The target is the DNA modification system-associated small protein from Bacillota, a small, largely helical protein. The binder is a minibinder built from four helices.

Target sequence: MTERKNLDELLSVLEKVRSEKYSDVPEELIRQIAYAQYDNQDDRQQARSKTMSLIAEYMNRLNNREG

Starting binder: NNELMKKMEKVMEKLLDVLDEEDEEEEEEAVEEVLSSLSGDSSAASSIFKKIMKILALIILARKLLNNPKVTLKKAIKILKKAAKKIVQ

The two are predicted to dock like this:
């Protein structure tokens, strides 16, 4: 199994893209999703559930700032 | 607001199903196909959501590359950079 430090290397590639083109997407969200996918790679249902929850919670916070 | 969140949930679920099963080279087409169902919505929330879905595809690709014993970290970086150019373009 590859350690988390190899994932962090690949996340650095994604952070460059985020900061240059998708700066309105939070770095913390991307990291949380990556860890949900990597840490639960043997349980696809759990990886999906955690990923969907992270994104839905973020999108809800955006909507609540409007009200 | 519940209707938009329901649409986003369905899009996320479908994209995750497709990305878990597809080869790395078909992820760009899968993302564009799934996101096309949201093309009529230009709200700020919809725009950010589409960006998150594209990055999600890259995250899942990164996971698959790290799980592949034939792929070194150096090769994984090259593949991920190439995919990012295609998807973010």
């Amino acid at each position: 199994m590859t350690e988390r430090k190899n994932l962090d290397e690949l996340l650095s590639v994604l952070e460059k893209v985020r900061s240059e083109k998708y700066s309105d997407v939070p770095e913390e969200l991307i990291r949380q999703i990556a860890y949900a996918q990597y840490d639960n790679q043997d349980d696809r249902q759990q990886a999906r559930s955690k990923t969907m929850s992270l994104i839905a919670e973020y999108m809800n916070r955006l909507n609540n700032r409007e009200g | 607001n519940n209707e938009l969140m329901k649409k986003m949930e369905k899009v996320m679920e479908k994209l995750l199903d497709v990305l878990d099963e597809e080869d790395e080279e078909e992820e760009e087409e899968a993302v564009e196909e799934v996101l096309s169902s949201l093309s009529g919505d230009s709200s700020a929330a919809s725009s950010i959501f589409k960006k998150i879905m594209k990055i999600l595809a890259l995250i899942i690709l990164a996971r698959k590359l790290l799980n592949n014993p034939k792929v070194t970290l150096k090769k994984a970086i090259k593949i991920l950079k190439k995919a990012a150019k295609k998807i973010v373009q």

In the starting model, the binder met the target through helices 1, 3 and 4. Helix 3 supplied much of the interface: its I52, I55 and I59 lay among the target's V25, I30, I33 and A34, while K51 paired with the target's D24. Helix 1 set M5, M8, M12 and L16 against the target's M52, I55 and M59, with D17 and D20 forming salt bridges to R48. Helix 4 brought L73, I77 and L80 to the target's L10. The structures and every effect on binding described here were computed, not measured in an experiment. Each trial altered the current lead, which at first was this starting design.

With E13→V, K51→N, K54→I and L80→V in trial 1, the association of this binder with the target was predicted to deteriorate, so the current lead stayed unchanged. On helix 3, K51 had made a salt bridge with the target's D24 and lain against Y22 and V25; N51 kept Y22 and only a hydrogen bond to D24. Asparagine carries no charge, which may have weakened this corner. I54 still met Y22 and V13 still met M52, but on helix 4 V80 kept L14 and lost L10 and V13.

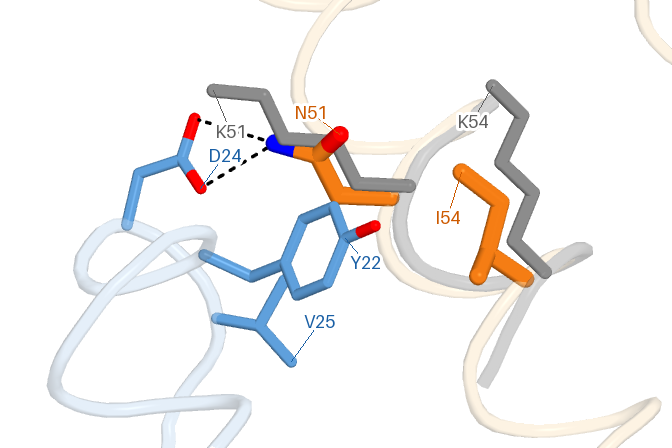
K51→N and K54→I beside the target's Y22, D24 and V25, with old side chains in gray, new ones in orange and target residues in blue. Throughout, dashed lines are the polar contacts of just the one model drawn; the text follows the consensus of the predictions, so the two can differ.

Trial 2 combined D17→Q, L56→S, R63→E and L80→E. For this variant, the predicted binding affinity declined, and nothing was carried forward. Q17 on helix 1 lost the salt bridge to the target's R48. On helix 3, S56 gave up its contact with T51, and E63 exchanged Q41 for Y38 while keeping Q37. E80 on helix 4 still lay against the target's L10 and L14 but no longer reached V13; a charged glutamate is probably a poor match for such oily neighbors.

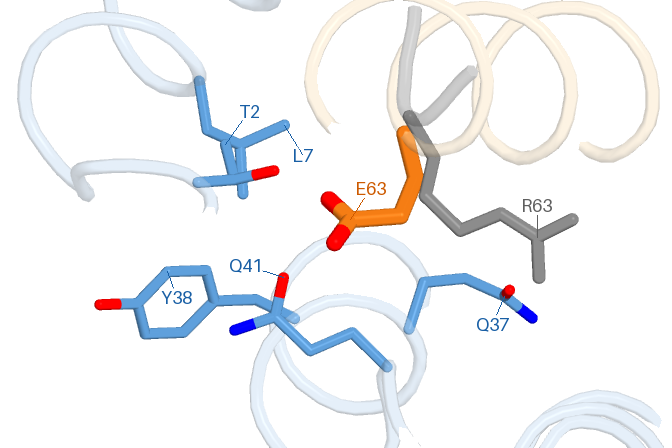
R63→E near the target's T2, L7, Q37, Y38 and Q41.

Trial 3 placed L58→Y, I59→F, N67→K and I87→W on the binder: predicted binding was far down against the current lead, which remained in place. Y58 kept the target's L14 and added V13. Its neighbor F59 retained A34 and Q37 and gained L7 and L14, but lost I30 and I33. Farther along helix 3, K67 no longer held N67's hydrogen bond to Q41. W87, on helix 4, gained a hydrogen bond to Y22 through its own backbone. The larger rings at 58 and 59 may have fitted poorly, though the changes were not tested separately.

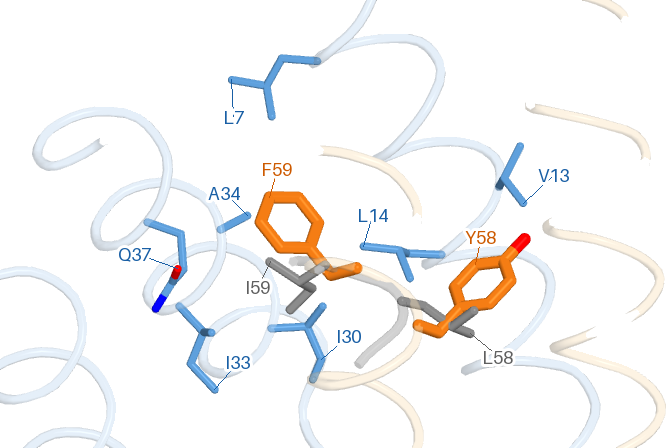
I59→F and L58→Y around the target's L7, V13, L14, I30, I33, A34 and Q37.

Trial 4 introduced E9→M, S37→P and I55→M. Its annotation was affinity-enhancing, as a prediction, and all three changes were carried into the current lead. On helix 1, E9 had scarcely met the target's M52, whereas M9 rested against A56. On helix 3, I55 had contacted Y22, V25 and I30; M55 kept Y22 and I30 and traded V25 for L14. Methionine's long, oily side chain plausibly suited both places. Position 37, on helix 2, had no steady target contact before or after, so the interface does not show what P37 contributed.

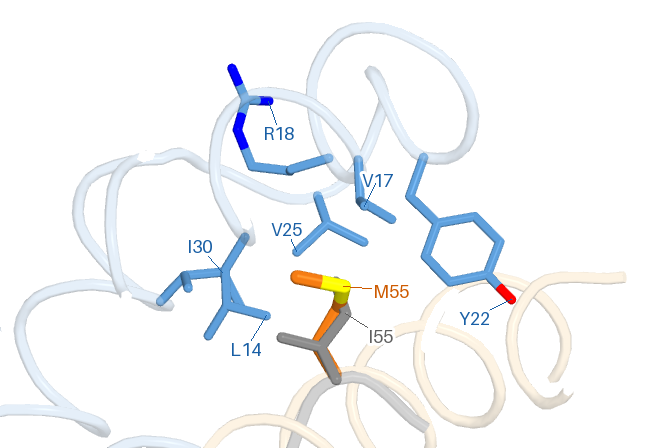
I55→M among the target's L14, V17, R18, Y22, V25 and I30.

With L16→K, F49→Y and I59→T in trial 5, the association was predicted to deteriorate greatly, and the current lead was kept. L16 on helix 1 had covered the target's M52; K16 instead put a positive charge near the positive R48, a likely source of repulsion. On helix 3, Y49 lost F49's contacts with I55 and M59. T59, smaller than isoleucine, held I33 and A34 and gained L14, but lost I30 and Q37.

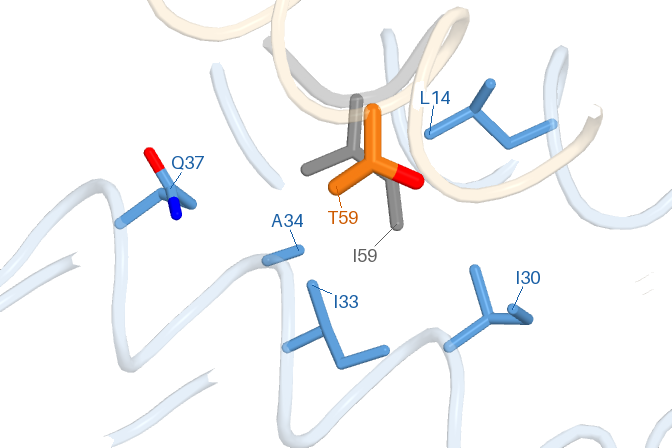
I59→T beside the target's L14, I30, I33, A34 and Q37.

Trial 6 tested A45→W, K51→M, K81→I and V88→W. For this variant, the predicted affinity declined, and the current lead did not change. W45 on helix 3 gained plenty: contacts with the target's M59, L62 and N63, plus a hydrogen bond from its side chain to the backbone of M59. M51 kept Y22 and V25 but, being uncharged, could not preserve the salt bridge to D24, which may have mattered. On helix 4, I81 still touched V13, while W88 kept K21 and Y22 and lost V17.

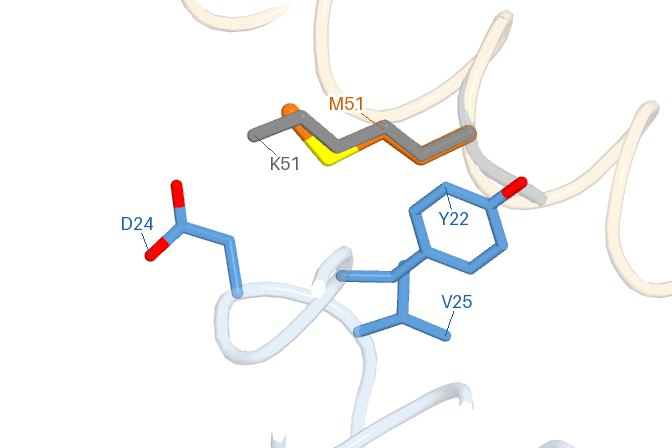
K51→M with the target's Y22, D24 and V25.

Trial 7 put L16→K, F49→D, A84→L and V88→L on the binder: predicted binding was far down against the current lead, which was retained. In the current lead, L16 covered the target's M52, F49 lay on I55 and M59, A84 came near V17, and V88 met V17, K21 and Y22. The model gave no trustworthy placement for the altered complex, so its new contacts cannot be read. A charged aspartate would be expected to suit the oily surroundings of F49 badly, but that remains an inference.

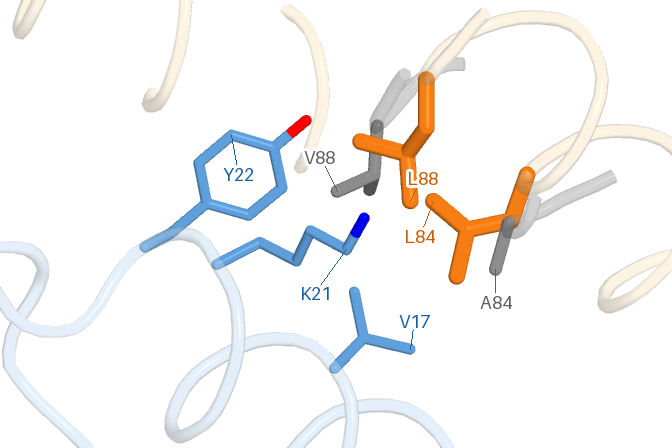
V88→L and A84→L near the target's V17, K21 and Y22.

Trial 8 brought together N1→T, L58→F, A76→R and V88→L. The annotation was strongly affinity-reducing, again as a prediction, and the current lead stood. F58 on helix 3 kept the target's L14 and added L10 and V13. On helix 4, L88 lost K21 but gained a backbone hydrogen bond to Y22. T1, in the N-terminal loop, made only a glancing approach to N63. The clearest loss was at 76, where alanine had rested on L10 and arginine found no steady contact; a large, charged side chain was probably unwelcome there.

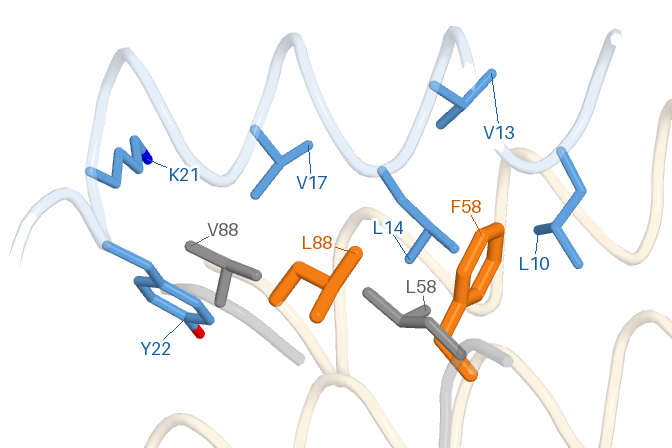
V88→L and L58→F around the target's L10, V13, L14, V17, K21 and Y22.

With L16→I, L58→Y and L66→I in trial 9, the association was predicted to deteriorate, leaving the current lead as it was. I16 on helix 1 exchanged the target's M52 for R48 and T51. On helix 3, Y58 held L14 and reached V17, while I66 kept L7, L10 and Y38 but lost N6. All the new side chains could make contacts, so the loss may reflect shape: isoleucine is as oily as leucine but branches differently.

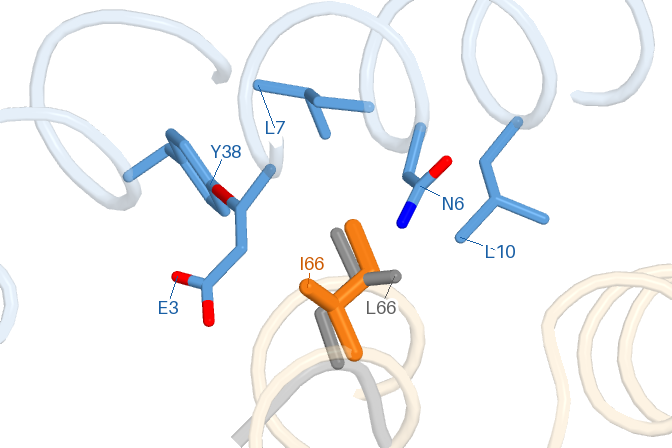
L66→I near the target's E3, N6, L7, L10 and Y38.

Trial 10 changed E21→I, I52→L, M55→W and I59→M. For this variant, the predicted affinity declined, and M55 stayed in the current lead. W55 kept the target's L14, Y22 and I30 and added V17, R18 and V25. Around it on helix 3, L52 lost V25 and I55, and M59 gained L11 but lost Q37. I21, in a loop, had no steady contact. The extra contacts of W55 did not bring a better prediction; its bulk may have disturbed its neighbors, since the unchanged L58 lost L14.

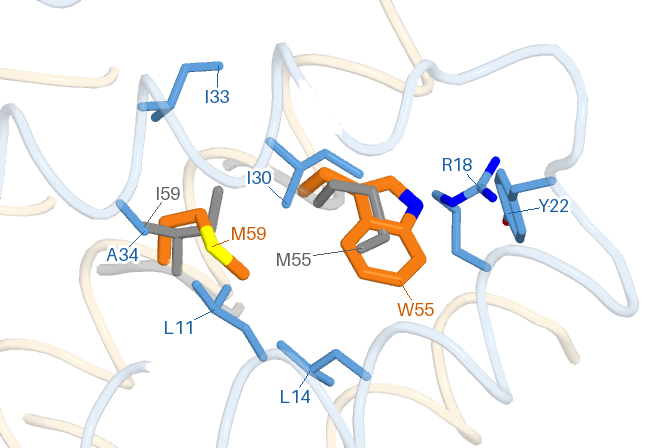
M55→W and I59→M among the target's L11, L14, R18, Y22, I30, I33 and A34.

Trial 11 placed I48→V, L58→F and K81→R on the binder: predicted binding was down against the current lead, which was kept. The altered residues themselves lost little. V48 still met the target's L62, F58 held L14 and added V17, and R81 stayed on V13. The losses were elsewhere, as K51 let go of V25 and V88 of both V17 and Y22. The larger ring at 58 may have shifted its surroundings, but the contacts do not settle this.

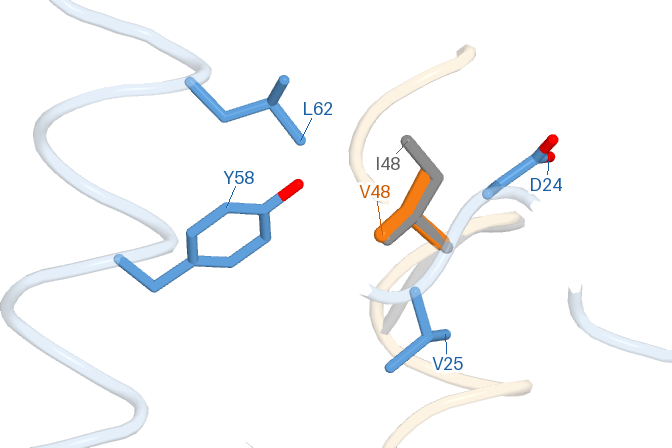
I48→V beside the target's D24, V25, Y58 and L62.

Trial 12 made R63→I, L66→M, V88→A and Q89→M. Its annotation was affinity-neutral, as a prediction, so the current lead remained. I63 kept the target's Q37, without R63's hydrogen bond, and swapped Q41 for Y38. M66 preserved all of L66's contacts and added E3; both side chains are oily, which may be why the exchange was tolerated. On helix 4, A88 held only K21, giving up V17 and Y22, and M89 in the C-terminal loop had no steady contact.

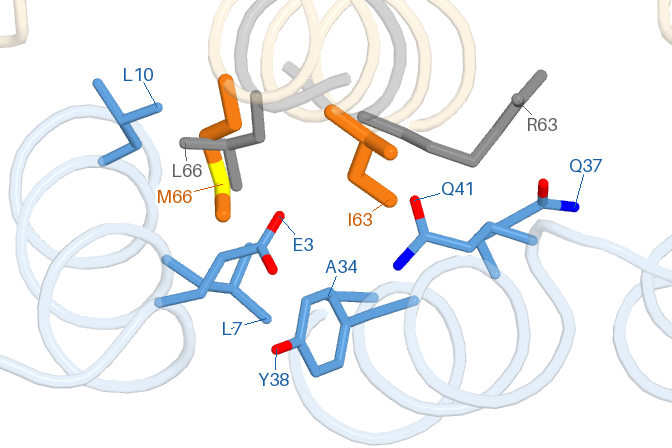
L66→M and R63→I near the target's E3, L7, L10, A34, Q37, Y38 and Q41.

With D17→Q, E22→W and N67→H in trial 13, the association was predicted to hold about level, and the current lead was not replaced. Q17 on helix 1 lost its salt bridge to the target's R48, but the nearby D20 formed one with the same residue, which may have compensated. W22, in a loop, touched nothing steadily. On helix 3, N67 had only grazed Q41, whereas H67 lay against both Y38 and Q41.

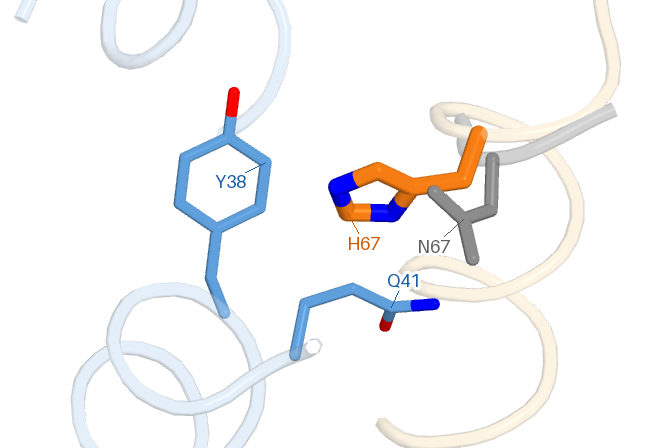
N67→H beside the target's Y38 and Q41.

Trial 14 tested N1→S, M12→A, A44→R and I77→K. For this variant, the predicted affinity improved, and all four changes joined the current lead. K77 on helix 4 kept I77's contact with the target's L10 and added a salt bridge to E9, a natural match of opposite charges. On helix 3, the binder's R44 newly lay against E66. A12 on helix 1 kept M52 but lost I55, and S1 had no steady contact. Since the changes came together, none can be credited alone.

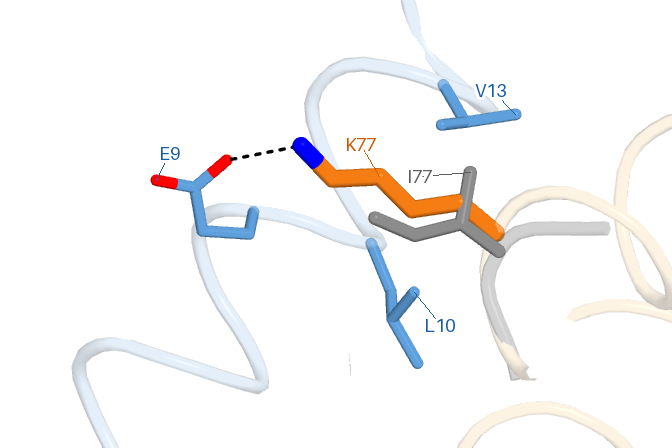
I77→K near the target's E9, L10 and V13.

Trial 15 put R44→I, I52→T, K54→N and L73→Q on the binder: predicted binding was down against the current lead, which stayed in place. I44 lost the target's E66. T52, smaller and more polar than isoleucine, only brushed V25 and L29 and lost I55 and Y58, a plausible weakness in an oily region. N54 kept Y22 and gained a hydrogen bond to it. On helix 4, Q73 formed hydrogen bonds to E9 and to the backbone of N6, but lost L10.

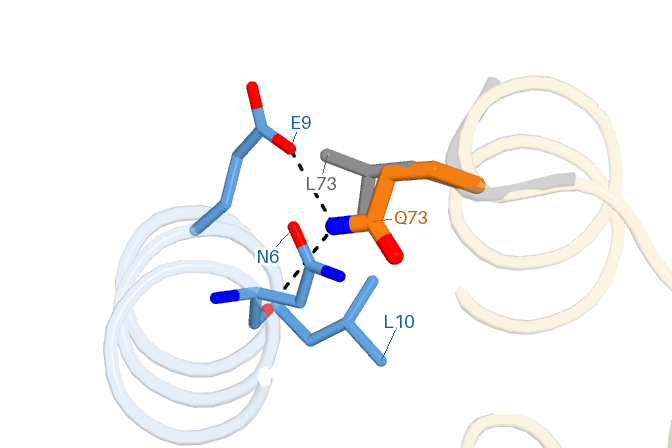
L73→Q with the target's N6, E9 and L10.

Trial 16 combined L16→I, L80→V and K81→I. Its annotation was affinity-neutral, as a prediction, and the current lead did not change. I16 kept the target's R48, T51 and M52, and I81 kept V13. V80 was the visible loss, only grazing L10, V13 and L14 where leucine had lain firmly. All three replacements were oily, which may be why these places accepted them.

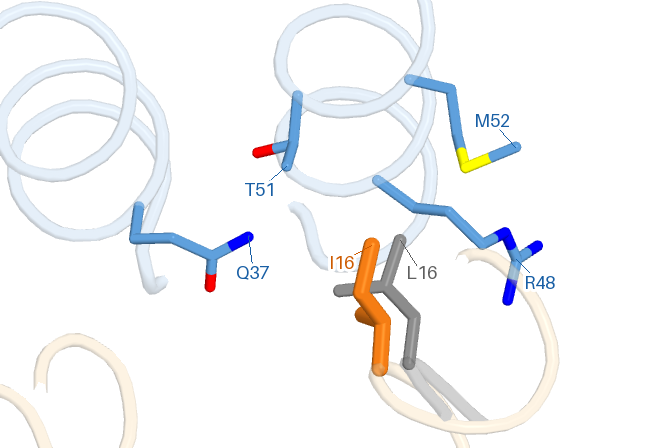
L16→I beside the target's Q37, R48, T51 and M52.

With L16→Q, R44→Y, I60→H and R63→S in trial 17, the association was predicted to hold about level, so the current lead was retained. Q16 lost the target's M52 but formed a hydrogen bond to Q37. The binder's Y44 exchanged E66 for L62. H60 merely grazed Q37, and S63 had only weak contacts. Removing R63 also removed a positive charge near the target's own R44, which may have offset some of the loss.

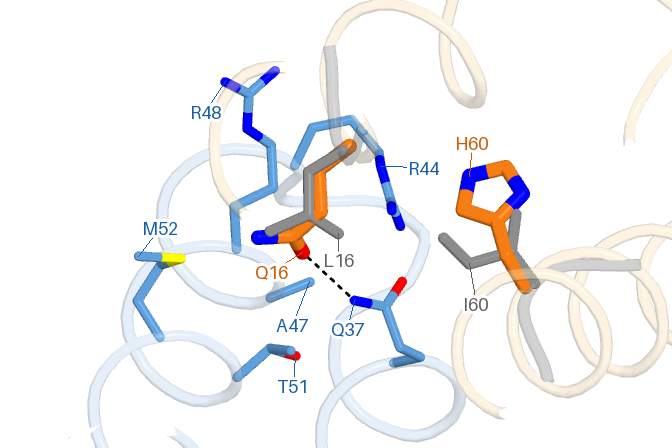
L16→Q and I60→H around the target's Q37, R44, A47, R48, T51 and M52.

The overall best was therefore the design from trial 14, predicted to bind better than the start. It carried N1→S, E9→M, M12→A, S37→P, A44→R, I55→M and I77→K.

Final binder: SNELMKKMMKVAEKLLDVLDEEDEEEEEEAVEEVLSPLSGDSSRASSIFKKIMKMLALIILARKLLNNPKVTLKKAKKILKKAAKKIVQ

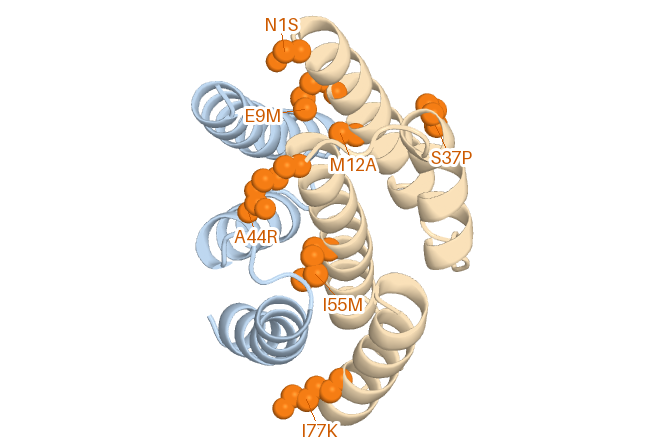
The whole final complex, with the target in pale blue, the binder in pale orange and the side chains that differ from the start as orange spheres.

What the predictions favor for this target is an oily core with well-placed charges at its edges. The core of the interface is helix 3. Isoleucine was favored at 52 and 59, facing the target's V25, L29, I30, I33 and A34; every replacement tried there came in a losing set. Methionine served well at 55, where tryptophan made more contacts without a better prediction. Leucine looks safest at 58, since each set with phenylalanine or tyrosine there lost. F49 belongs against I55 and M59, and 66 wants a long oily side chain: methionine held level, while isoleucine appeared in a losing set.

Charge should answer charge. K51 suits the target's D24, and K77 suits E9 while still covering L10. Lysine at 16, near R48, is best avoided, though isoleucine and glutamine could both be tolerated there. On helix 4, L73 and A76 suit the area around L10, where arginine at 76 accompanied a large predicted loss. At 80, valine was tolerated in one set, but glutamate is a doubtful choice.

Other positions were more forgiving. Position 63 accepted isoleucine or serine, 67 accepted histidine, and 88 accepted alanine, all in sets that held level. D17's salt bridge also seemed replaceable. Because nearly every change was tested in company, these are leanings, not isolated effects. The broader lesson is that more contacts did not reliably mean a better prediction: size, shape and charge had to suit the place.